Substitutions in a minibinder against a Hymenobacter rhodanese domain-containing protein

The target is a rhodanese domain-containing protein from Hymenobacter, possibly a single domain of it: MKRLLLMWSALLALVGCGSAQTTPDNRVTPAYAALLKTMYKNSVPTLSAGELAKLRQQQPQLTVLDTRTPAEYQVSHLAGARFVDYDSFNPEAVRDLSRDQPVVVYCSVGVRSERIGEQLKALGFRDVRNLYGGLFQWANEARPLVDAHGPTQRVHPYSALWGAWLTRGEKAYN

The starting design is a 65-residue minibinder: QDEDEDIDYAGVSPEDIKALKKAMRKGIKEGQADEFKNNPLYNEETLKREVREQLKDFLRMRRKR

Predicted structure:
């Protein structure tokens, strides 16, 4: 951990204005945290990648929705995630799910999945959480991913430009 | 600059757009640091254009369906 980064973080913490929001997740970089803070409407509660990993161990049947595109999902996804196409989402995609069960949504960085999470809440889902930092943060923490053939380190970066936020794994489009 | 005036900001406040651009600028510069160090075509104008493109992608994600 670089001392210059600690000086930046310490200055924010020392100022204390709005301080409940100034303690970053220590596994999310300051630049990514700043981006996510601004991109999210915060209409859907979030959980960290570490919290999701723990929750999945406690609840192996936890419903996790991959809310990306088919090409992104096919490159890699969380094991056992149900694919829900962002571009064609409708209530039939989740008709079989109890409204009382917890549901976690994710996409690449959390913007598309926040949008789906809002729609799930409007459909009466009582416990919807969005993966903070999306699949990119999951991969940046070197957490497990799979494709149709098993474990993989490949991650679809959405685009070359958005791939700047994906810092681990092999960027792949197909 | 005129292209920024034509962007539909999808209800995102001007303050949040400014903060987004700042964060995107930093992330793009860091993620392409070798290019910005070694390639004269990777200048301030290139950075502005790339920030604009990432912002447009974000706004499309925000609005989509």
């Amino acid at each position: 951990m670089k001392r210059l980064l600690l000086m930046w973080s310490a200055l924010l913490a020392l100022v204390g204005c709005g301080s409940a929001q100034t303690t970053p997740d220590n596994r999310v970089t300051p630049a990514y945290a700043a981006l996510l803070k601004t991109m999210y409407k915060n209409s859907v509660p979030t959980l960290s990648a570490g919290e999701l990993a723990k929750l999945r161990q406690q609840q192996p049947q936890l419903t996790v929705l991959d809310t990306r595109t088919p090409a992104e999902y096919q490159v890699s996804h969380l094991a056992g995630a149900r694919f829900v196409d962002y571009d064609s989402f409708n209530p039939e995609a989740v008709r079989d799910l109890s409204r009382d069960q917890p549901v976690v949504v994710y996409c690449s960085v959390g913007v598309r999945s926040e949008r789906i999470g809002e729609q799930l809440k409007a459909l009466g889902f009582r416990d919807v959480r969005n993966l903070y930092g999306g699949l990119f943060q999951w991969a940046n923490e070197a957490r497990p991913l799979v494709d149709a053939h098993g474990p993989t380190q490949r991650v679809h970066p959405y685009s070359a430009l958005w791939g700047a936020w994906l810092t681990r794994g092999e960027k792949a489009y197909n | 600059q005129d292209e920024d005036e034509d962007i539909d900001y999808a209800g995102v406040s001007p303050e949040d757009i400014k903060a987004l651009k700042k964060a995107m600028r930093k992330g793009i510069k860091e993620g392409q640091a070798d290019e910005f160090k070694n390639n004269p075509l990777y200048n301030e104008e290139t950075l502005k254009r790339e920030v604009r493109e990432q912002l447009k992608d974000f706004l499309r994600m925000r609005r989509k369906r």

All structures and binding outcomes here are predictions, with no experimental measurements behind them.

The first step makes D16L/M24R in the binder, and predicted affinity falls sharply. Originally, D16 rests against target T38 and M24 against target L35, both from the binder's first helix. The variant cannot be placed reliably. Putting a charge beside a leucine may be costly, but neither substitution is tested alone. The start remains the working design.

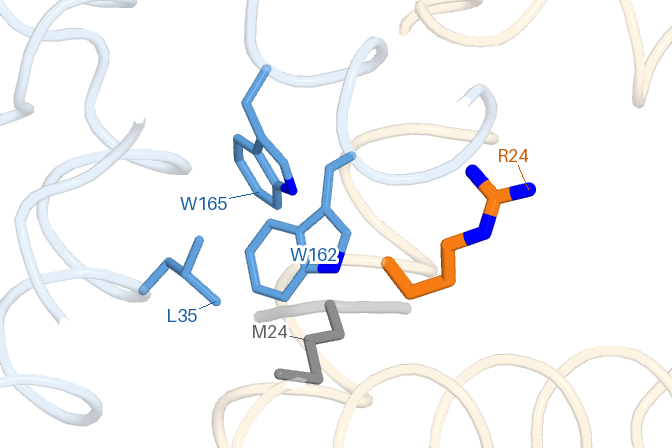
M24R, laid onto the earlier design's pose near target L35, W162 and W165, with the old side chain gray, the new one orange and target residues blue. Throughout, dashed lines are the polar contacts of just the one model drawn; some don't hold up in repeat predictions, and the text doesn't count them.

With A23W/D57I, predicted binding is much weaker. Binder A23 lies against target A34 and L35, while D57, on the second helix, packs against target W162 and hydrogen-bonds to it. An isoleucine side chain cannot make that bond, though without a dependable model of the complex the cause stays open. The pair is dropped.

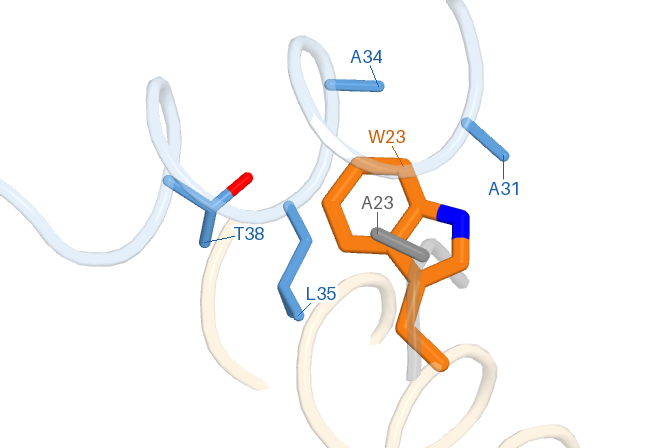
A23W with target A31, A34, L35 and T38.

K26R/R63L leaves predicted binding essentially unchanged. Arginine meets target A31 as lysine did, and L63 gives up a faint contact with target R115. Binder Q54 gains packing against target W165, and binder K64 a backbone hydrogen bond with R115, to no evident benefit. Neither substitution is kept.

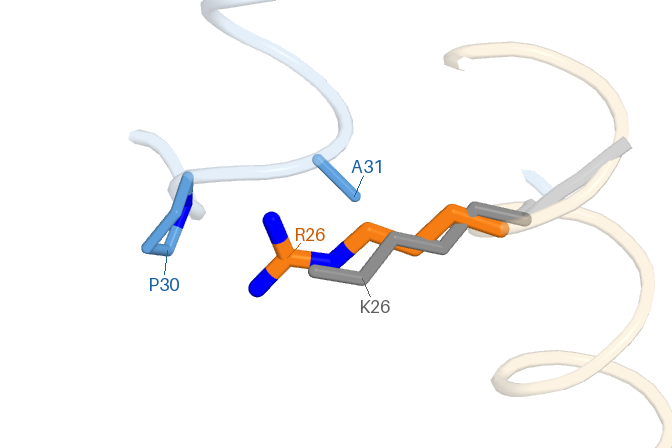
K26R beside target P30 and A31.

Next comes A23V/R62W, which is computed to be unfavorable. Valine enlarges the side chain facing target A34 and L35, and tryptophan replaces an arginine that hydrogen-bonds to the backbone of target M39 and leans on target K41. Losing that bond may matter, but the variant's placement is too uncertain to tell, and it is set aside.

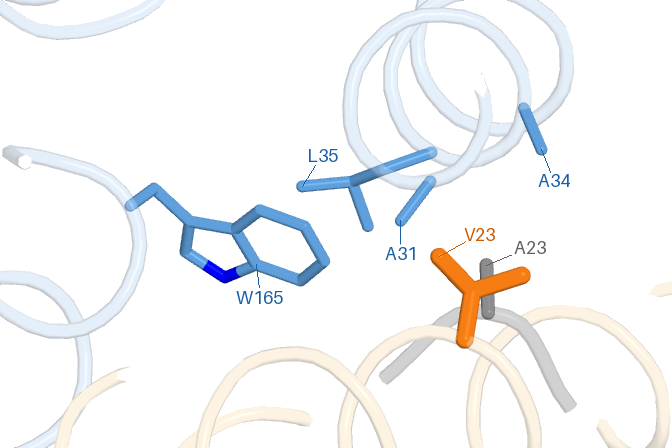
A23V among target A31, A34, L35 and W165.

For G27Y/D57V, predicted binding is greatly reduced. Binder G27 only grazes target A164 and W165, and may have little room for a ring. Valine at 57 removes the group that hydrogen-bonds to target W162. No reliable arrangement emerges to support either explanation, and the working design stands.

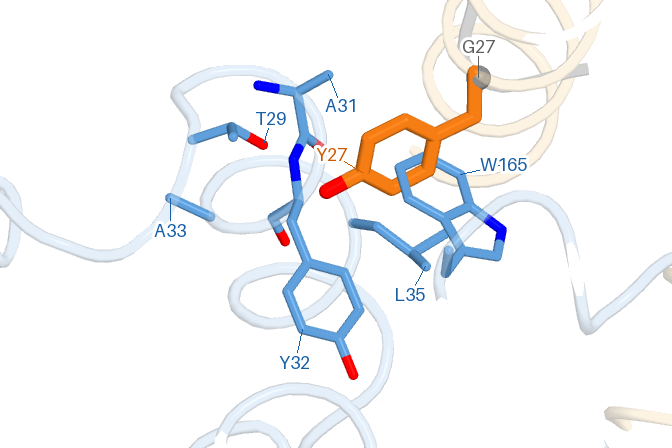
G27Y, superimposed on the earlier design's pose, with target A31, Y32, L35 and W165.

The following step tries A19L/G27P, and predicted affinity falls steeply. Both original residues make only marginal contact, A19 with target T38 and G27 with target A164 and W165. The variant has no trustworthy bound model and is discarded. Proline lacks a backbone amide hydrogen, so it plausibly disrupts the first helix.

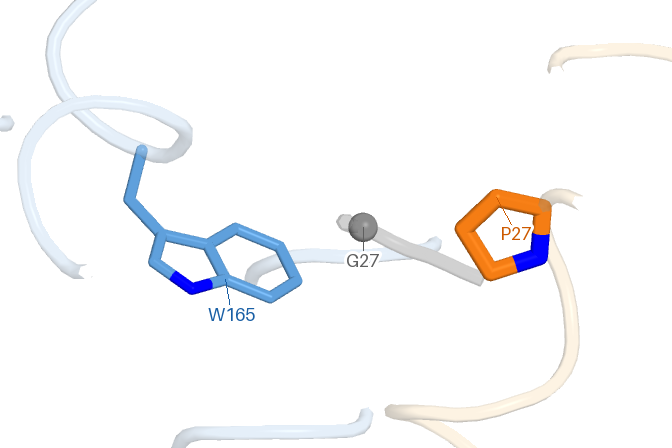
G27P, laid onto the earlier design's pose beside target W165.

With D16K/E50G, predicted binding is improved. Both positions loosen their contacts: K16 only brushes target T38, and G50 scarcely reaches target L161, where glutamate had packed. Binder E53 now settles against L161. That rearrangement or the removal of two negative charges may help, though the contacts give no clear explanation. This variant becomes the working design.

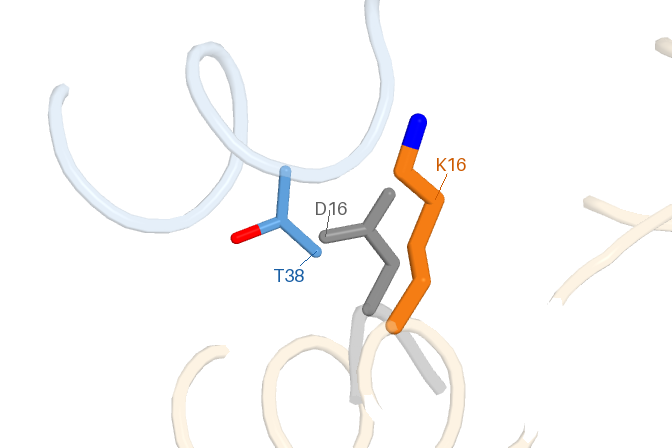
D16K next to target T38.

E53I/K64G follows, and predicted affinity rises. Isoleucine keeps the contact with target L161 and offers it a hydrocarbon partner in place of a charged one, a likely better match. Binder position 64 stays peripheral, with lysine skimming target R115 and glycine skimming target Y86 and R115. Binder I28 also gains contact with L161, and binder R63 a backbone hydrogen bond with R115. Both substitutions are carried forward, their separate contributions unknown.

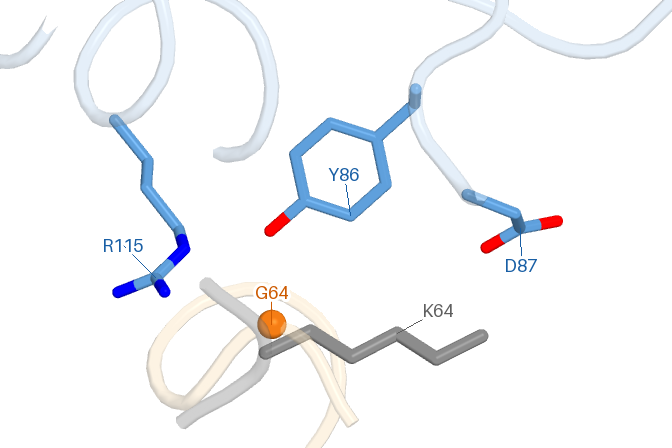
K64G with target Y86, D87 and R115.

A23R/Q32F is computed to be favorable. Where A23 touches only target L35 in the working design, arginine reaches A34 too, presumably with its aliphatic stem. Binder Q32 hardly meets target A160 and L161, whereas phenylalanine packs against target L161 and A164. Either or both may help by covering more nonpolar surface, and both enter the working design.

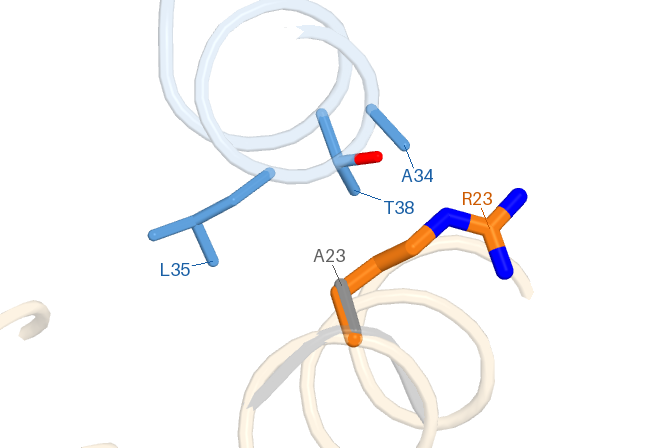
A23R alongside target A34, L35 and T38.

On making Q54F/M61I, predicted binding is far weaker. Binder Q54 hydrogen-bonds to target W165 and the backbone of target L161 while lying against W162. Phenylalanine contacts target M39, W162 and W165 but makes neither bond. I61 keeps methionine's contacts with target Y86, V111, R112 and Y158, yet loses W162. Binder M24, F32 and D57 also lose their respective contacts with target L35, L161 and Y158. The new aromatic packing apparently cannot repay these losses, and the pair is not retained.

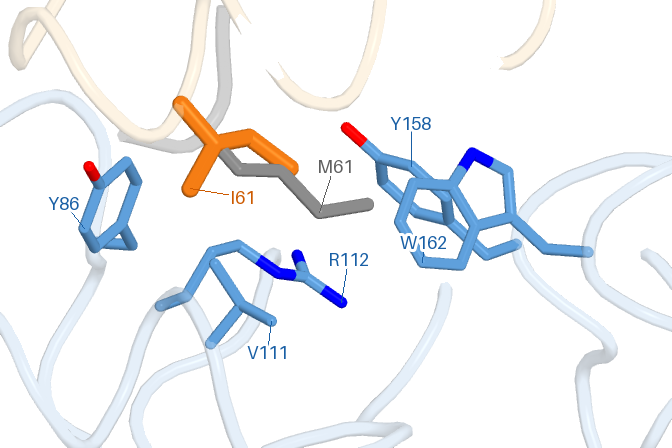
M61I among target Y86, V111, R112, Y158 and W162.

L20Y/Q54W lowers predicted affinity by a wide margin. Tryptophan sits against target L161, W162 and W165 without glutamine's hydrogen bonds. Tyrosine holds target T38 but loses leucine's contact with target M39, while binder M24 and I28 part from target L35 and L161. The larger rings may unsettle the first helix's fit, and the working design stays as it is.

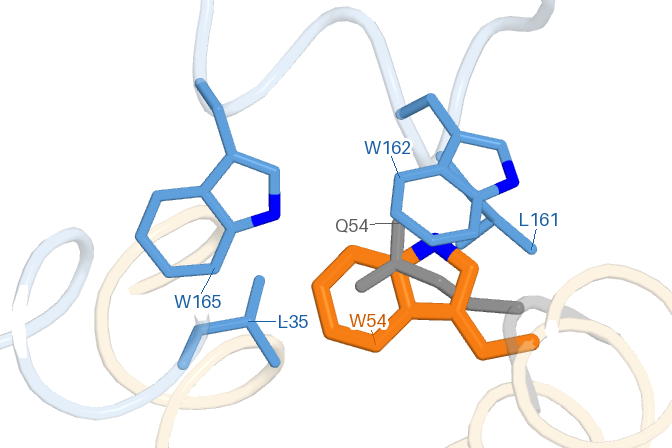
Q54W with target L35, L161, W162 and W165.

After L20I/R23W, predicted binding is about the same. I20 retains target T38 and loses M39, while W23 adds target A31 to A34 and L35. Binder M24 picks up target W162, and binder K26 target A31, so gains may offset the loss. The pair is not adopted, but tryptophan's fit here points to D57I as the likelier problem in A23W/D57I, although the backgrounds differ.

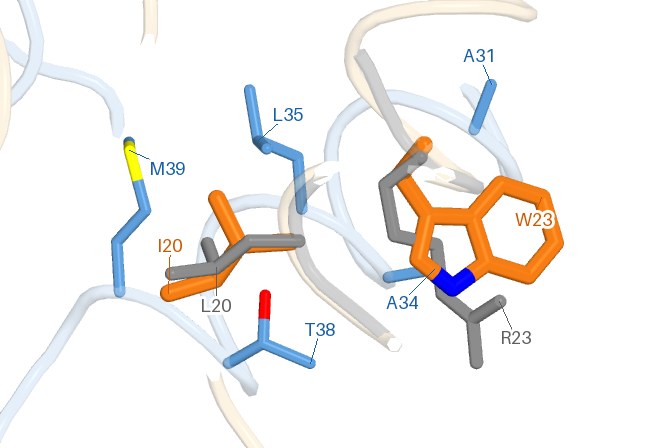
R23W and L20I facing target A31, A34, L35, T38 and M39.

R23I/D57M makes no appreciable difference to predicted affinity. Isoleucine covers target A34 and L35 as arginine does. Methionine loses aspartate's hydrogen bond to target W162, but keeps the packing against target Y158 and W162 and adds S159. Binder M24 gains target W162 as binder L20 loses target M39. The bond from position 57 thus seems dispensable in this setting. The working design is retained.

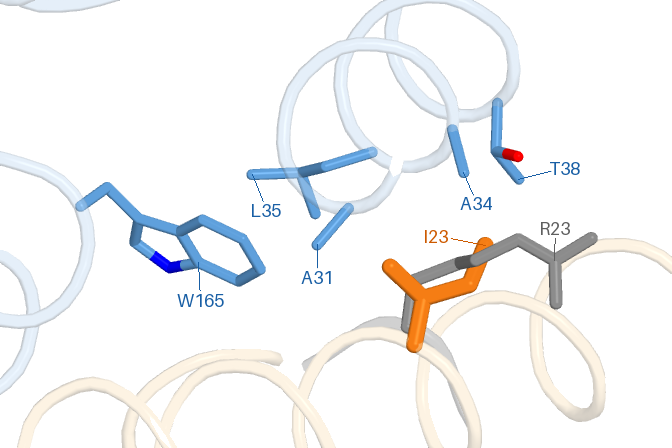
R23I near target A31, A34, L35, T38 and W165.

Pairing the substitutions G27Y/Q54I is computed to be strongly unfavorable. Tyrosine presses against target L35 and W165, where glycine had only glancing contacts with A164 and W165, and binder M24 loses L35. I54 touches target L161 and W162 without either of glutamine's hydrogen bonds. Every replacement tried at 54 shares that loss, suggesting the bonds matter, though crowding at 27 could contribute. Both are dropped.

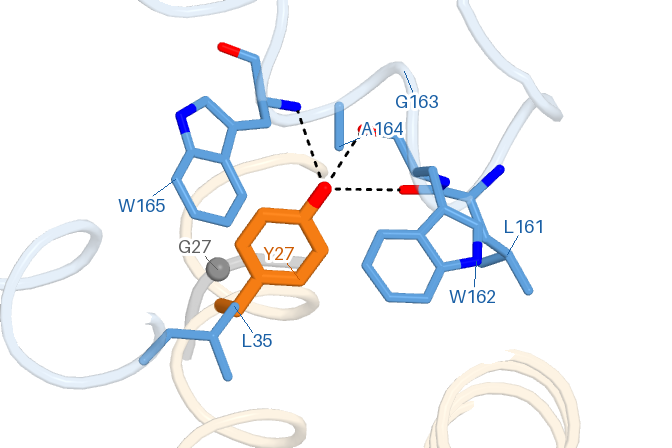
G27Y with target L35, L161, W162, A164 and W165.

With A19L/D57S, predicted binding holds roughly level. Leucine, like alanine, hardly reaches target T38. Serine preserves the hydrogen bond and packing with target W162 but not the contact with Y158, and binder K26 gains target A31. The pair is not carried forward, though tolerance of A19L here makes proline the likelier cause of the A19L/G27P result.

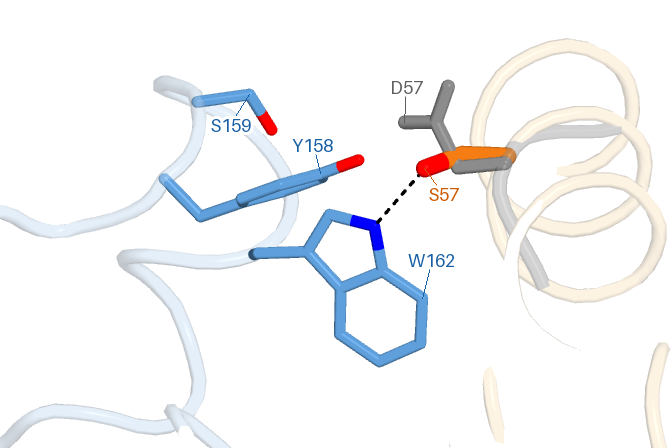
D57S beside target Y158, S159 and W162.

A further step makes R23I/I28L, and predicted affinity is effectively unchanged. I23 maintains the contacts with target A34 and L35, and L28 meets target L161 as isoleucine did, while binder L20 loses target M39. Similar nonpolar coverage probably explains the similar result. Neither substitution is taken up.

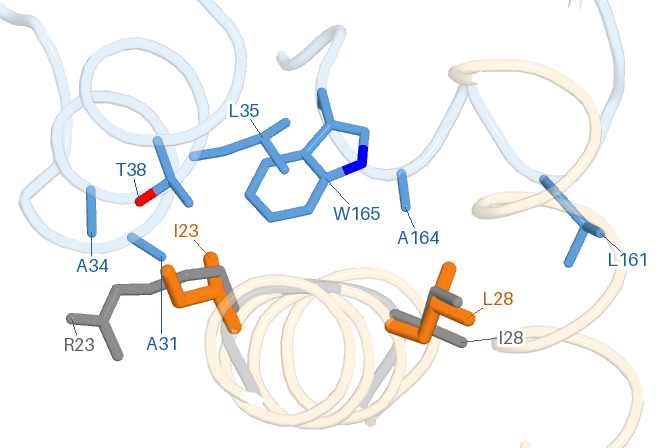
R23I and I28L with target A34, L35, L161, A164 and W165.

The best design overall carries D16K/A23R/Q32F/E50G/E53I/K64G, and its predicted binding is much stronger than the start's, with a confidently modelled interface. Its sequence is: QDEDEDIDYAGVSPEKIKALKKRMRKGIKEGFADEFKNNPLYNEETLKRGVRIQLKDFLRMRRGR

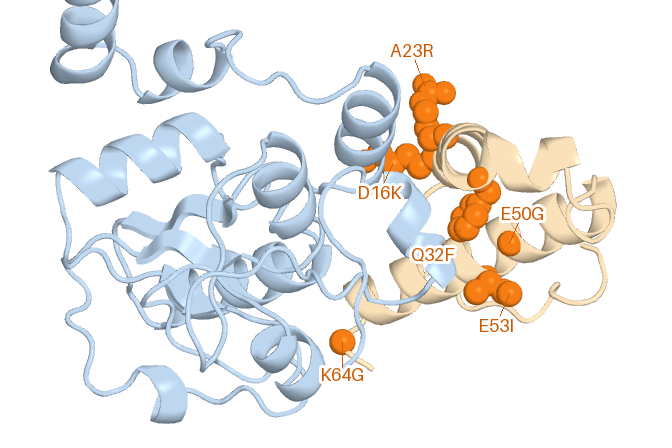
The whole final complex, with the target pale blue, the binder pale orange and side chains that differ from the start as orange spheres.

The predictions favor a binder that surrounds target L161 with nonpolar side chains: isoleucine or leucine at 28, phenylalanine at 32 and isoleucine at 53. Binder L20 and M24 cover target T38, M39 and L35, and position 23 accepts arginine, isoleucine or tryptophan against target A34 and L35. On the second helix, hydrophobic F58 and M61 meet target V111 and W162, and R62 hydrogen-bonds to the backbone of target M39. F58 is never varied.

Amid this packing, the predictions favor keeping glutamine at binder position 54 for its hydrogen bonds to target L161 and W165. Binder position 57 accommodates aspartate, serine or methionine. The changes to avoid are hydrophobic replacements at 54, beta-branched residues at 57, perhaps because they suit a helix poorly, and tyrosine or proline in place of G27. M24R, L20Y, M61I and R62W also warrant caution. Because every step changes two residues, each of these single-position preferences remains an inference.